How does a small helical protein hold on to a surface that mixes oily methionines and phenylalanines with acidic side chains and exposed backbone? Nonpolar groups need a close fit, while polar ones need partners to replace the water they lose. That is the problem posed by this site on the sulfhydryl light chain of oysters (Ostreidae).

Target sequence: MASMANSSHLSEIKTLFSTFDKNKDGYLTSKEVAALLQSGKLSANVPYNAIQKVVREVEKRDKKMVNITQLMEVLGRHCSEFNPMADMMEAFKVFDKNGDGVISVSELRHVMNNLGERLTDRELQQMFRNADQDGDGEINFNEFLKMMTNS

The starting design, a 79-residue minibinder: SVYWKIIILRALRYDLQNTVDPRLRLAKARRNRLIARYFKARRDEVLGADPGLPEEMRRQYRDAIDDLEALADEVIRQN

Co-folded model of the target and the binder:
């Protein structure tokens, strides 16, 4: 994680640990870790598969629990895999101006013009063909998320 | 594709740059910073998966990530 001036991420983790440690024994169960990740307070909307990876790692430990040091180690190993789904949803709205749940060719053209890219209709259609899994000429949120999160 | 990622990252930066309302601007900056950090952590993997990608495109991808993060950090720091 970035060294951030004054280590705000470390402080957030300590506060979250305290919040989710229901019995105050200094340990979080895998269930409590999942709830922490699902809360969105550490990272916006962590994907289910990333949560599963962290949960499985906690469950492999002898006690199936983590103290704060162990939690920070597990999170550090998986921080690059966090996918802020809620933030991606809000980013999708930058393109989906009319809120109909898809990005149209006209919306993409508008974005490209704002960025100084003047693409022909053929070029835009080619971009859509490469991204549009169902071939309907529009990009829904699932296709958008896939483009942003896959290689 | 890498080109799609570049366009989306640039559009997010452009949108933040043109957001005037201070509360909304801060919220977008926090969102954009998380997005930029996600891409930054995976940057070498994405570029490595496409060995035929032109160097100019690789540079544009690195720059799009860094530029998005830089603007987001600046906005957050100001608040």
């Amino acid at each position: 994680m970035a060294s951030m001036a004054n280590s705000s991420h470390l402080s957030e983790i300590k506060t979250l640990f305290s919040t989710f440690d229901k019995n105050k024994d200094g340990y979080l169960t895998s269930k409590e870790v999942a709830a922490l990740l699902q809360s969105g307070k550490l990272s916006a909307n962590v994907p289910y598969n990333a949560i599963q990876k962290v949960v499985r790692e906690v469950e492999k430990r002898d006690k199936k629990m983590v103290n704060i040091t162990q939690l920070m180690e597990v999170l550090g190993r998986h921080c690059s895999e966090f996918n802020p789904m809620a933030d991606m949803m809000e980013a999708f709205k930058v393109f989906d101006k009319n809120g109909d749940g898809v990005i149209s060719v006209s919306e993409l053209r508008h974005v490209m013009n704002n960025l100084g890219e003047r693409l022909t209709d053929r070029e835009l259609q080619q971009m859509f063909r490469n991204a549009d899994q169902d071939g309907d000429g529009e990009i829904n949120f699932n296709e958008f998320l896939k483009m942003m999160t896959n290689s | 594709s890498v080109y799609w990622k570049i366009i989306i990252l640039r559009a997010l930066r452009y949108d933040l740059q043109n957001t005037v309302d201070p509360r909304l601007r801060l919220a977008k900056a926090r969102r954009n910073r998380l997005i930029a950090r996600y891409f930054k952590a995976r940057r070498d993997e994405v570029l490595g998966a496409d060995p035929g990608l032109p160097e100019e495109m690789r540079r544009q991808y690195r720059d799009a990530i860094d530029d998005l993060e830089a603007l987001a950090d600046e906005v957050i720091r100001q608040n």

Nothing here is measured: the structures and the effects on binding are a prediction model's guesses, presumably sensible ones. Each variant is built on the running best, initially the starting design, and compared with it.

What does D50→N do in a binder loop?

Prediction: Computed binding goes up. The aspartate has no lasting contact, whereas asparagine hydrogen-bonds to the backbone of target S151, and binder K5 gains a bond to target N150. An amide can donate hydrogen bonds where a carboxylate cannot, which may explain the gain. The replacement is carried forward.

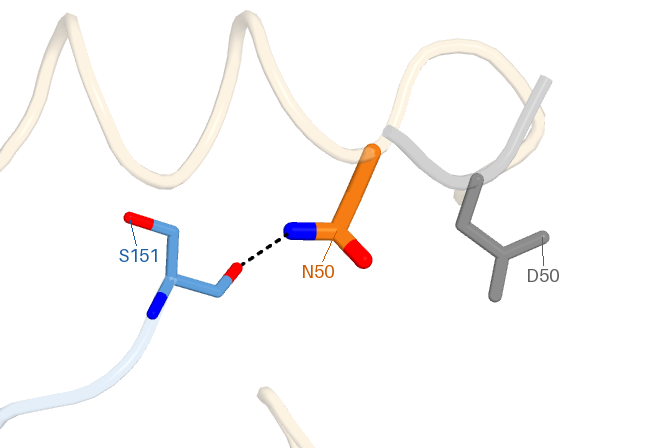
D50→N beside target S151, with the old side chain gray, the new one orange and the target blue. Here and below, any dashes link polar atoms that lie close in one sampled model; the text goes by what most predictions agree on, which may be fewer bonds.

How does D15→S + E45→P fare?

Prediction: Computed binding drops sharply. Binder D15 in helix 1 had rested against target V94, and E45 in helix 2 had bonded to target S151. The variant cannot be placed reliably on the target. Proline may disrupt its helix, but neither replacement can be blamed alone.

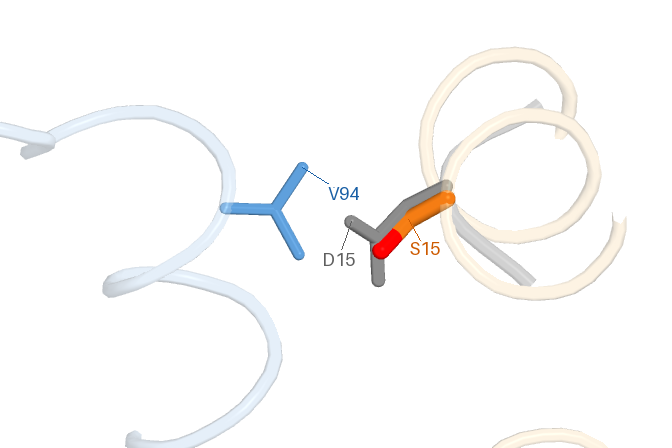
D15→S near target V94, with the variant laid onto the earlier design's pose.

What about F39→W in helix 2?

Prediction: Computed binding goes down. Either ring touches target M148, but binder K5 loses a hydrogen bond to target N150, and binder R42 and E45 lose theirs to target S151. The larger ring may displace the target's tail.

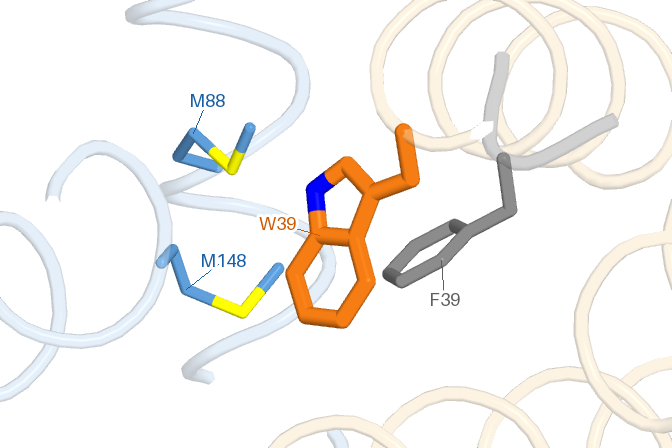
F39→W with target M88 and M148.

What happens with L34→R, also in helix 2?

Prediction: This raises computed binding. Leucine only grazes target D87, while arginine lies against it and forms a salt bridge. A positive charge seems the better match for this acidic neighbor, and R34 joins N50 in the running best.

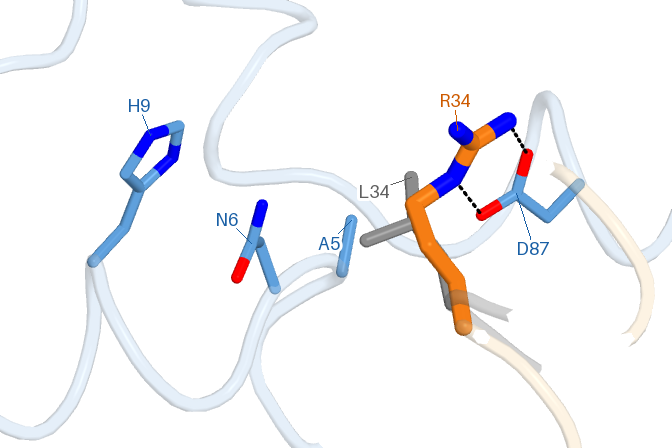
L34→R with target A5, N6, H9 and D87.

How does helix 1 respond to D15→F?

Prediction: Computed binding falls. Phenylalanine meets target V94 just as aspartate does. Elsewhere, binder Y3 gains a hydrogen bond to target E117 and binder I7 loses target L115, a trade that does not clearly explain the decline.

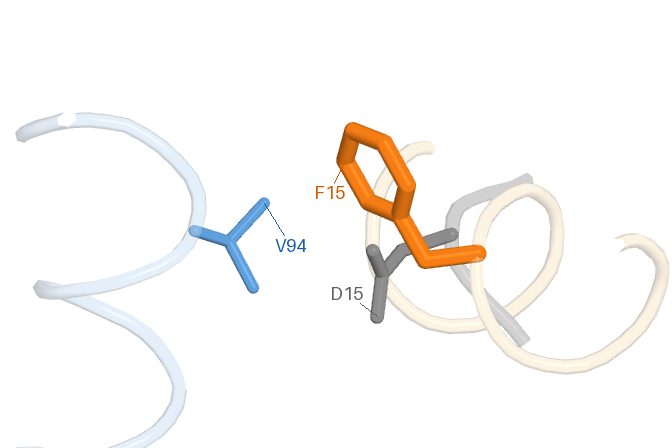
D15→F beside target V94.

What comes of A11→V, a turn earlier?

Prediction: Computed binding holds about level. Alanine touches target F95, and valine also reaches target V111 and L115. However, binder I7 and R31 lose target L115 and E90, respectively, so the extra bulk may just redistribute contacts. Alanine stays.

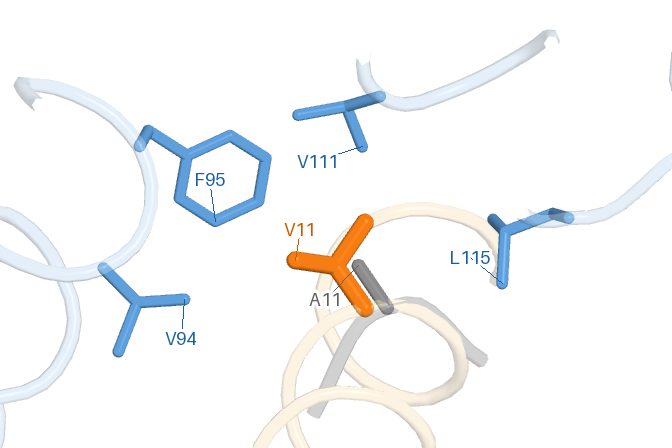
A11→V among target V94, F95, V111 and L115.

And Q78→R, in helix 3?

Prediction: There is little change in computed binding. Neither side chain makes a steady contact with the target, and glutamine is retained.

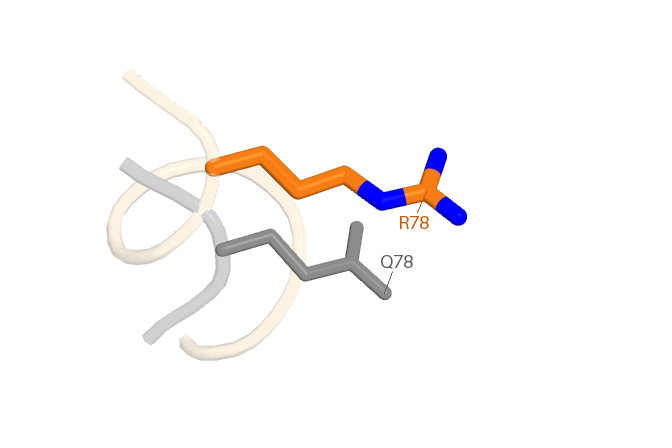
Q78→R, with no target residue near enough to draw.

What does W4→Q do near the start of helix 1?

Prediction: Computed binding goes down. Tryptophan nestles among target L108, M127, A131, I139 and M147 and hydrogen-bonds to the M127 backbone. Glutamine keeps that bond but touches only the methionines, probably leaving a nonpolar pocket underfilled.

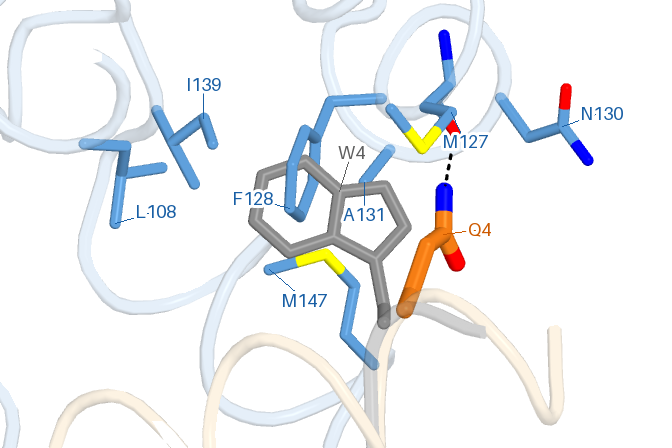
W4→Q with target residues including L108, M127, A131, I139 and M147.

How does Y14→S play out farther along that helix?

Prediction: Computed binding is about the same. Tyrosine lies against target N114 and L115, while serine merely brushes L115, suggesting that the ring's contacts add little. The running best keeps tyrosine.

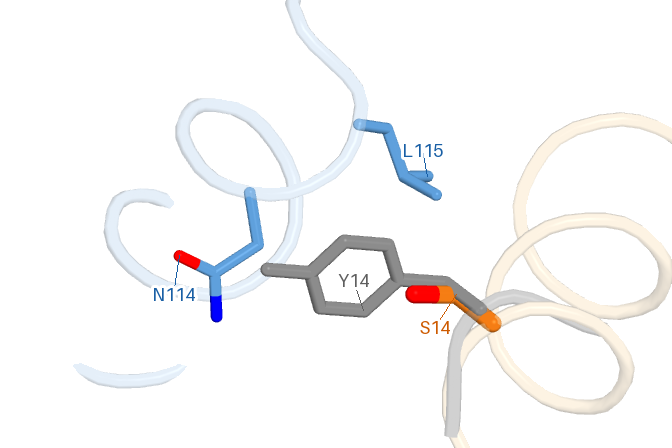
Y14→S beside target N114 and L115.

What follows from K5→Y in helix 1?

Prediction: The replacement lowers computed binding. Like lysine, tyrosine bonds to the backbone of target M147 and N150, and it adds packing against target M147 and M148. Other contacts shift both ways, including a lost bond from binder R42 to target S151, so no single cause stands out.

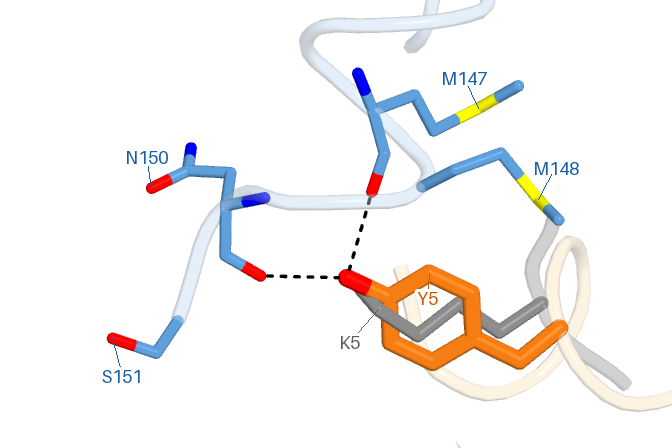
K5→Y with target M147, M148, N150 and S151.

What about I8→M + Y14→H, both in helix 1?

Prediction: Computed binding rises. Methionine keeps isoleucine's target partners F95, F144 and M148, and histidine keeps tyrosine's, N114 and L115. Binder Y3, I7 and F39 gain contacts with target M112, F95 and M88, respectively, while binder Y38 loses target T149. The interface may settle more snugly, though the credit cannot be divided. Both replacements are carried forward.

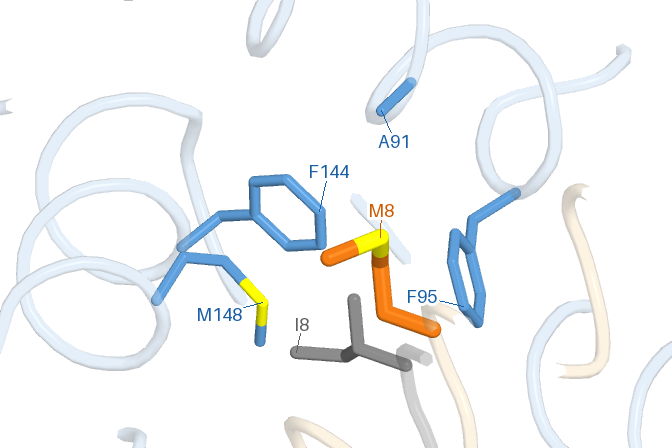
I8→M among target A91, F95, F144 and M148.

How does K5→I fare?

Prediction: Computed binding goes far down. Isoleucine still touches target M148 but lacks lysine's bonds to the backbone of target M147 and N150. Binder R42 and E45 also let go of target S151, suggesting that a donor here helps hold the target's tail.

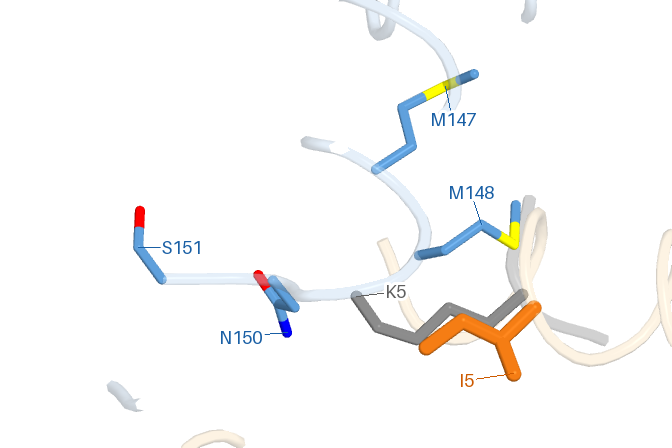
K5→I with target M147, M148, N150 and S151.

What does R42→Y do in helix 2?

Prediction: Computed binding hardly moves. Arginine bonds to target S151 and the backbone of target T149, whereas tyrosine just skims target S8. Those bonds appear dispensable here, although arginine stays.

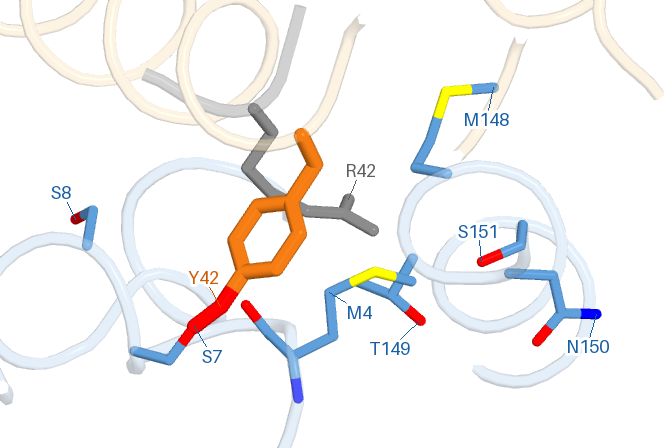
R42→Y with target residues including S8, T149 and S151.

And D15→Y?

Prediction: Computed binding stays roughly level. Tyrosine keeps the contact with target V94 and adds a hydrogen bond to target N114, amid gains and losses elsewhere. That bond might be why it is tolerated better than phenylalanine, though the running best has changed in between. Aspartate remains.

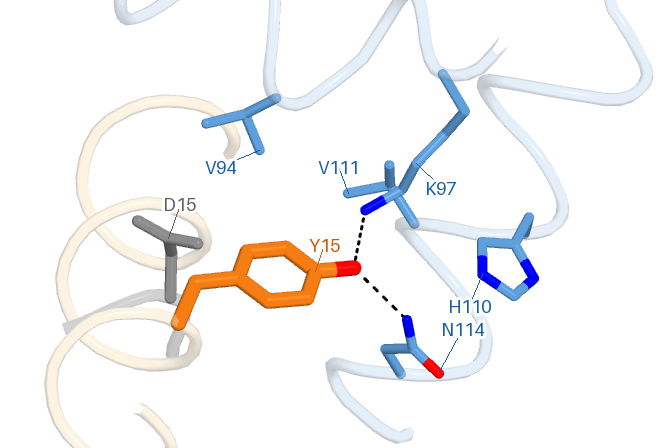
D15→Y with target residues including V94 and N114.

What happens with I35→Y in helix 2?

Prediction: Computed binding falls steeply. Isoleucine sits against target D87, while tyrosine contacts target M88 and A91 instead. Binder Y38 and F39 both lose target M88, so the new ring may be crowding them out.

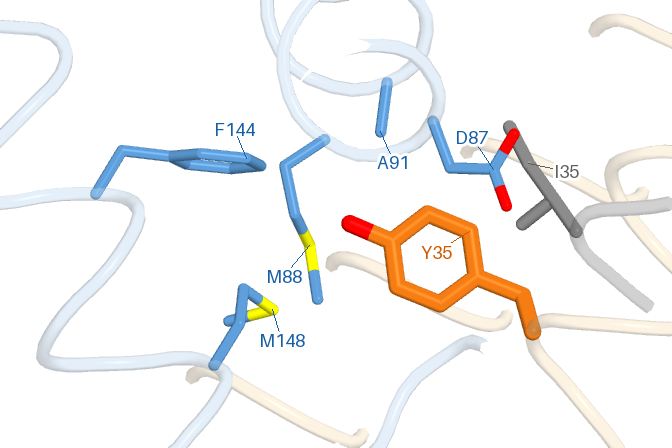
I35→Y with target residues including D87, M88 and A91.

How does helix 1 take I7→Y?

Prediction: Computed binding declines. Isoleucine touches target F95, M112 and L115. Tyrosine keeps M112 but trades the others for target E117 and M127. Binder Y3 loses target M112 and M127, as though the tyrosines compete for space.

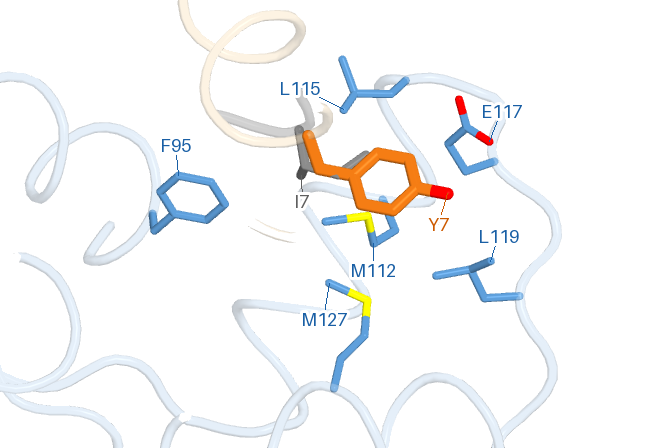
I7→Y among target F95, M112, L115, E117, L119 and M127.

What comes of W4→Y?

Prediction: There is a large drop in computed binding. Tyrosine retains target M127 and M147 but loses target L108, A131 and I139, along with the backbone hydrogen bond. Glutamine's milder decline, on an earlier running best, may reflect its keeping that bond.

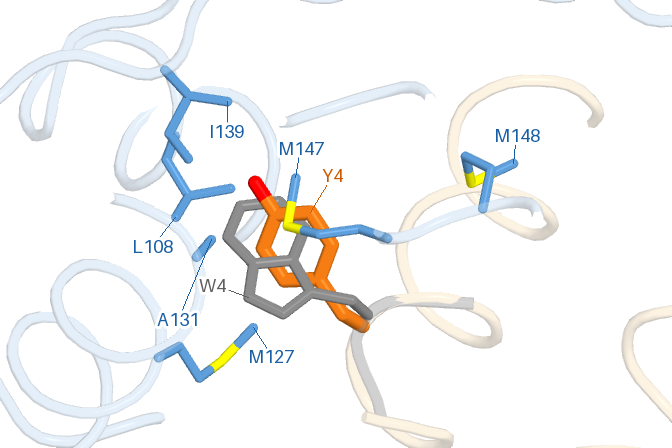
W4→Y among target L108, M127, A131, I139, M147 and M148.

What does K5→F do?

Prediction: Computed binding goes down sharply. Phenylalanine rests against target M147 and M148 without lysine's backbone bonds, and binder E45 and N50 lose their bonds to target S151. As with isoleucine, nonpolar contact seems a poor substitute for a donor.

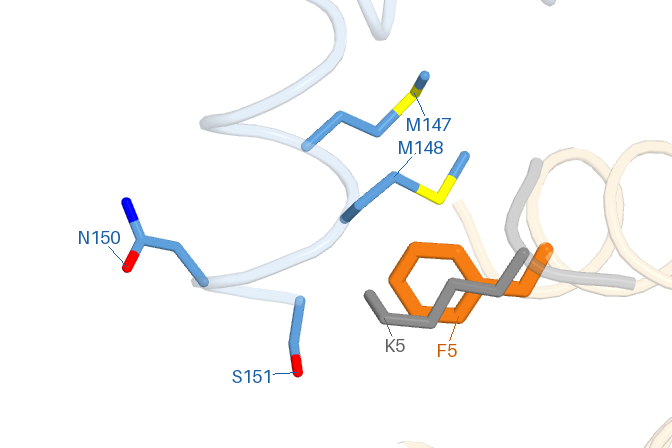
K5→F with target M147, M148, N150 and S151.

The best design overall carries I8→M + Y14→H + L34→R + D50→N. Its computed binding is far above that of the start, and its interface is predicted with confidence.

Its sequence: SVYWKIIMLRALRHDLQNTVDPRLRLAKARRNRRIARYFKARRDEVLGANPGLPEEMRRQYRDAIDDLEALADEVIRQN

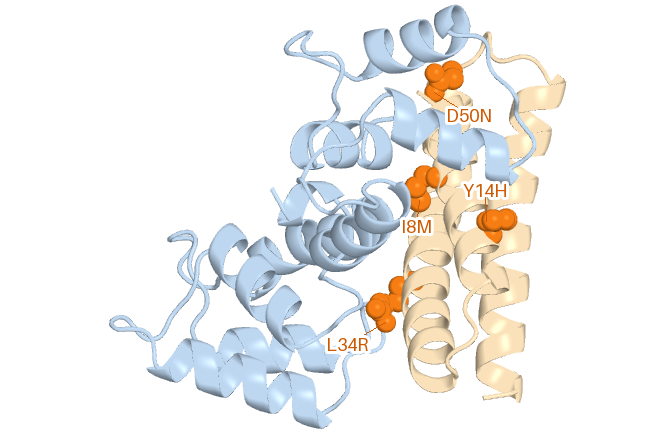
The final complex, with the target pale blue, the binder pale orange and side chains that differ from the start as orange spheres.

So what does this target want? The predictions favor a helix 1 that fits its nonpolar surface closely. Binder position 4 calls for tryptophan, which both fills a pocket and bonds to the target backbone. Isoleucine is preferred over tyrosine at 7, and methionine at 8 does well in combination with histidine at 14. Position 5 favors lysine, donating hydrogen bonds to the backbone of the target's tail.

Around that core, the predictions favor polar partners: arginine at binder position 34 for target D87, and asparagine at binder position 50 for target S151. Binder positions 11, 14, 42 and 78 show some latitude. The replacements to avoid are smaller residues at 4, nonpolar or aromatic ones at 5, tyrosine at 7 or 35, tryptophan at 39, phenylalanine at 15, and the pair D15→S + E45→P.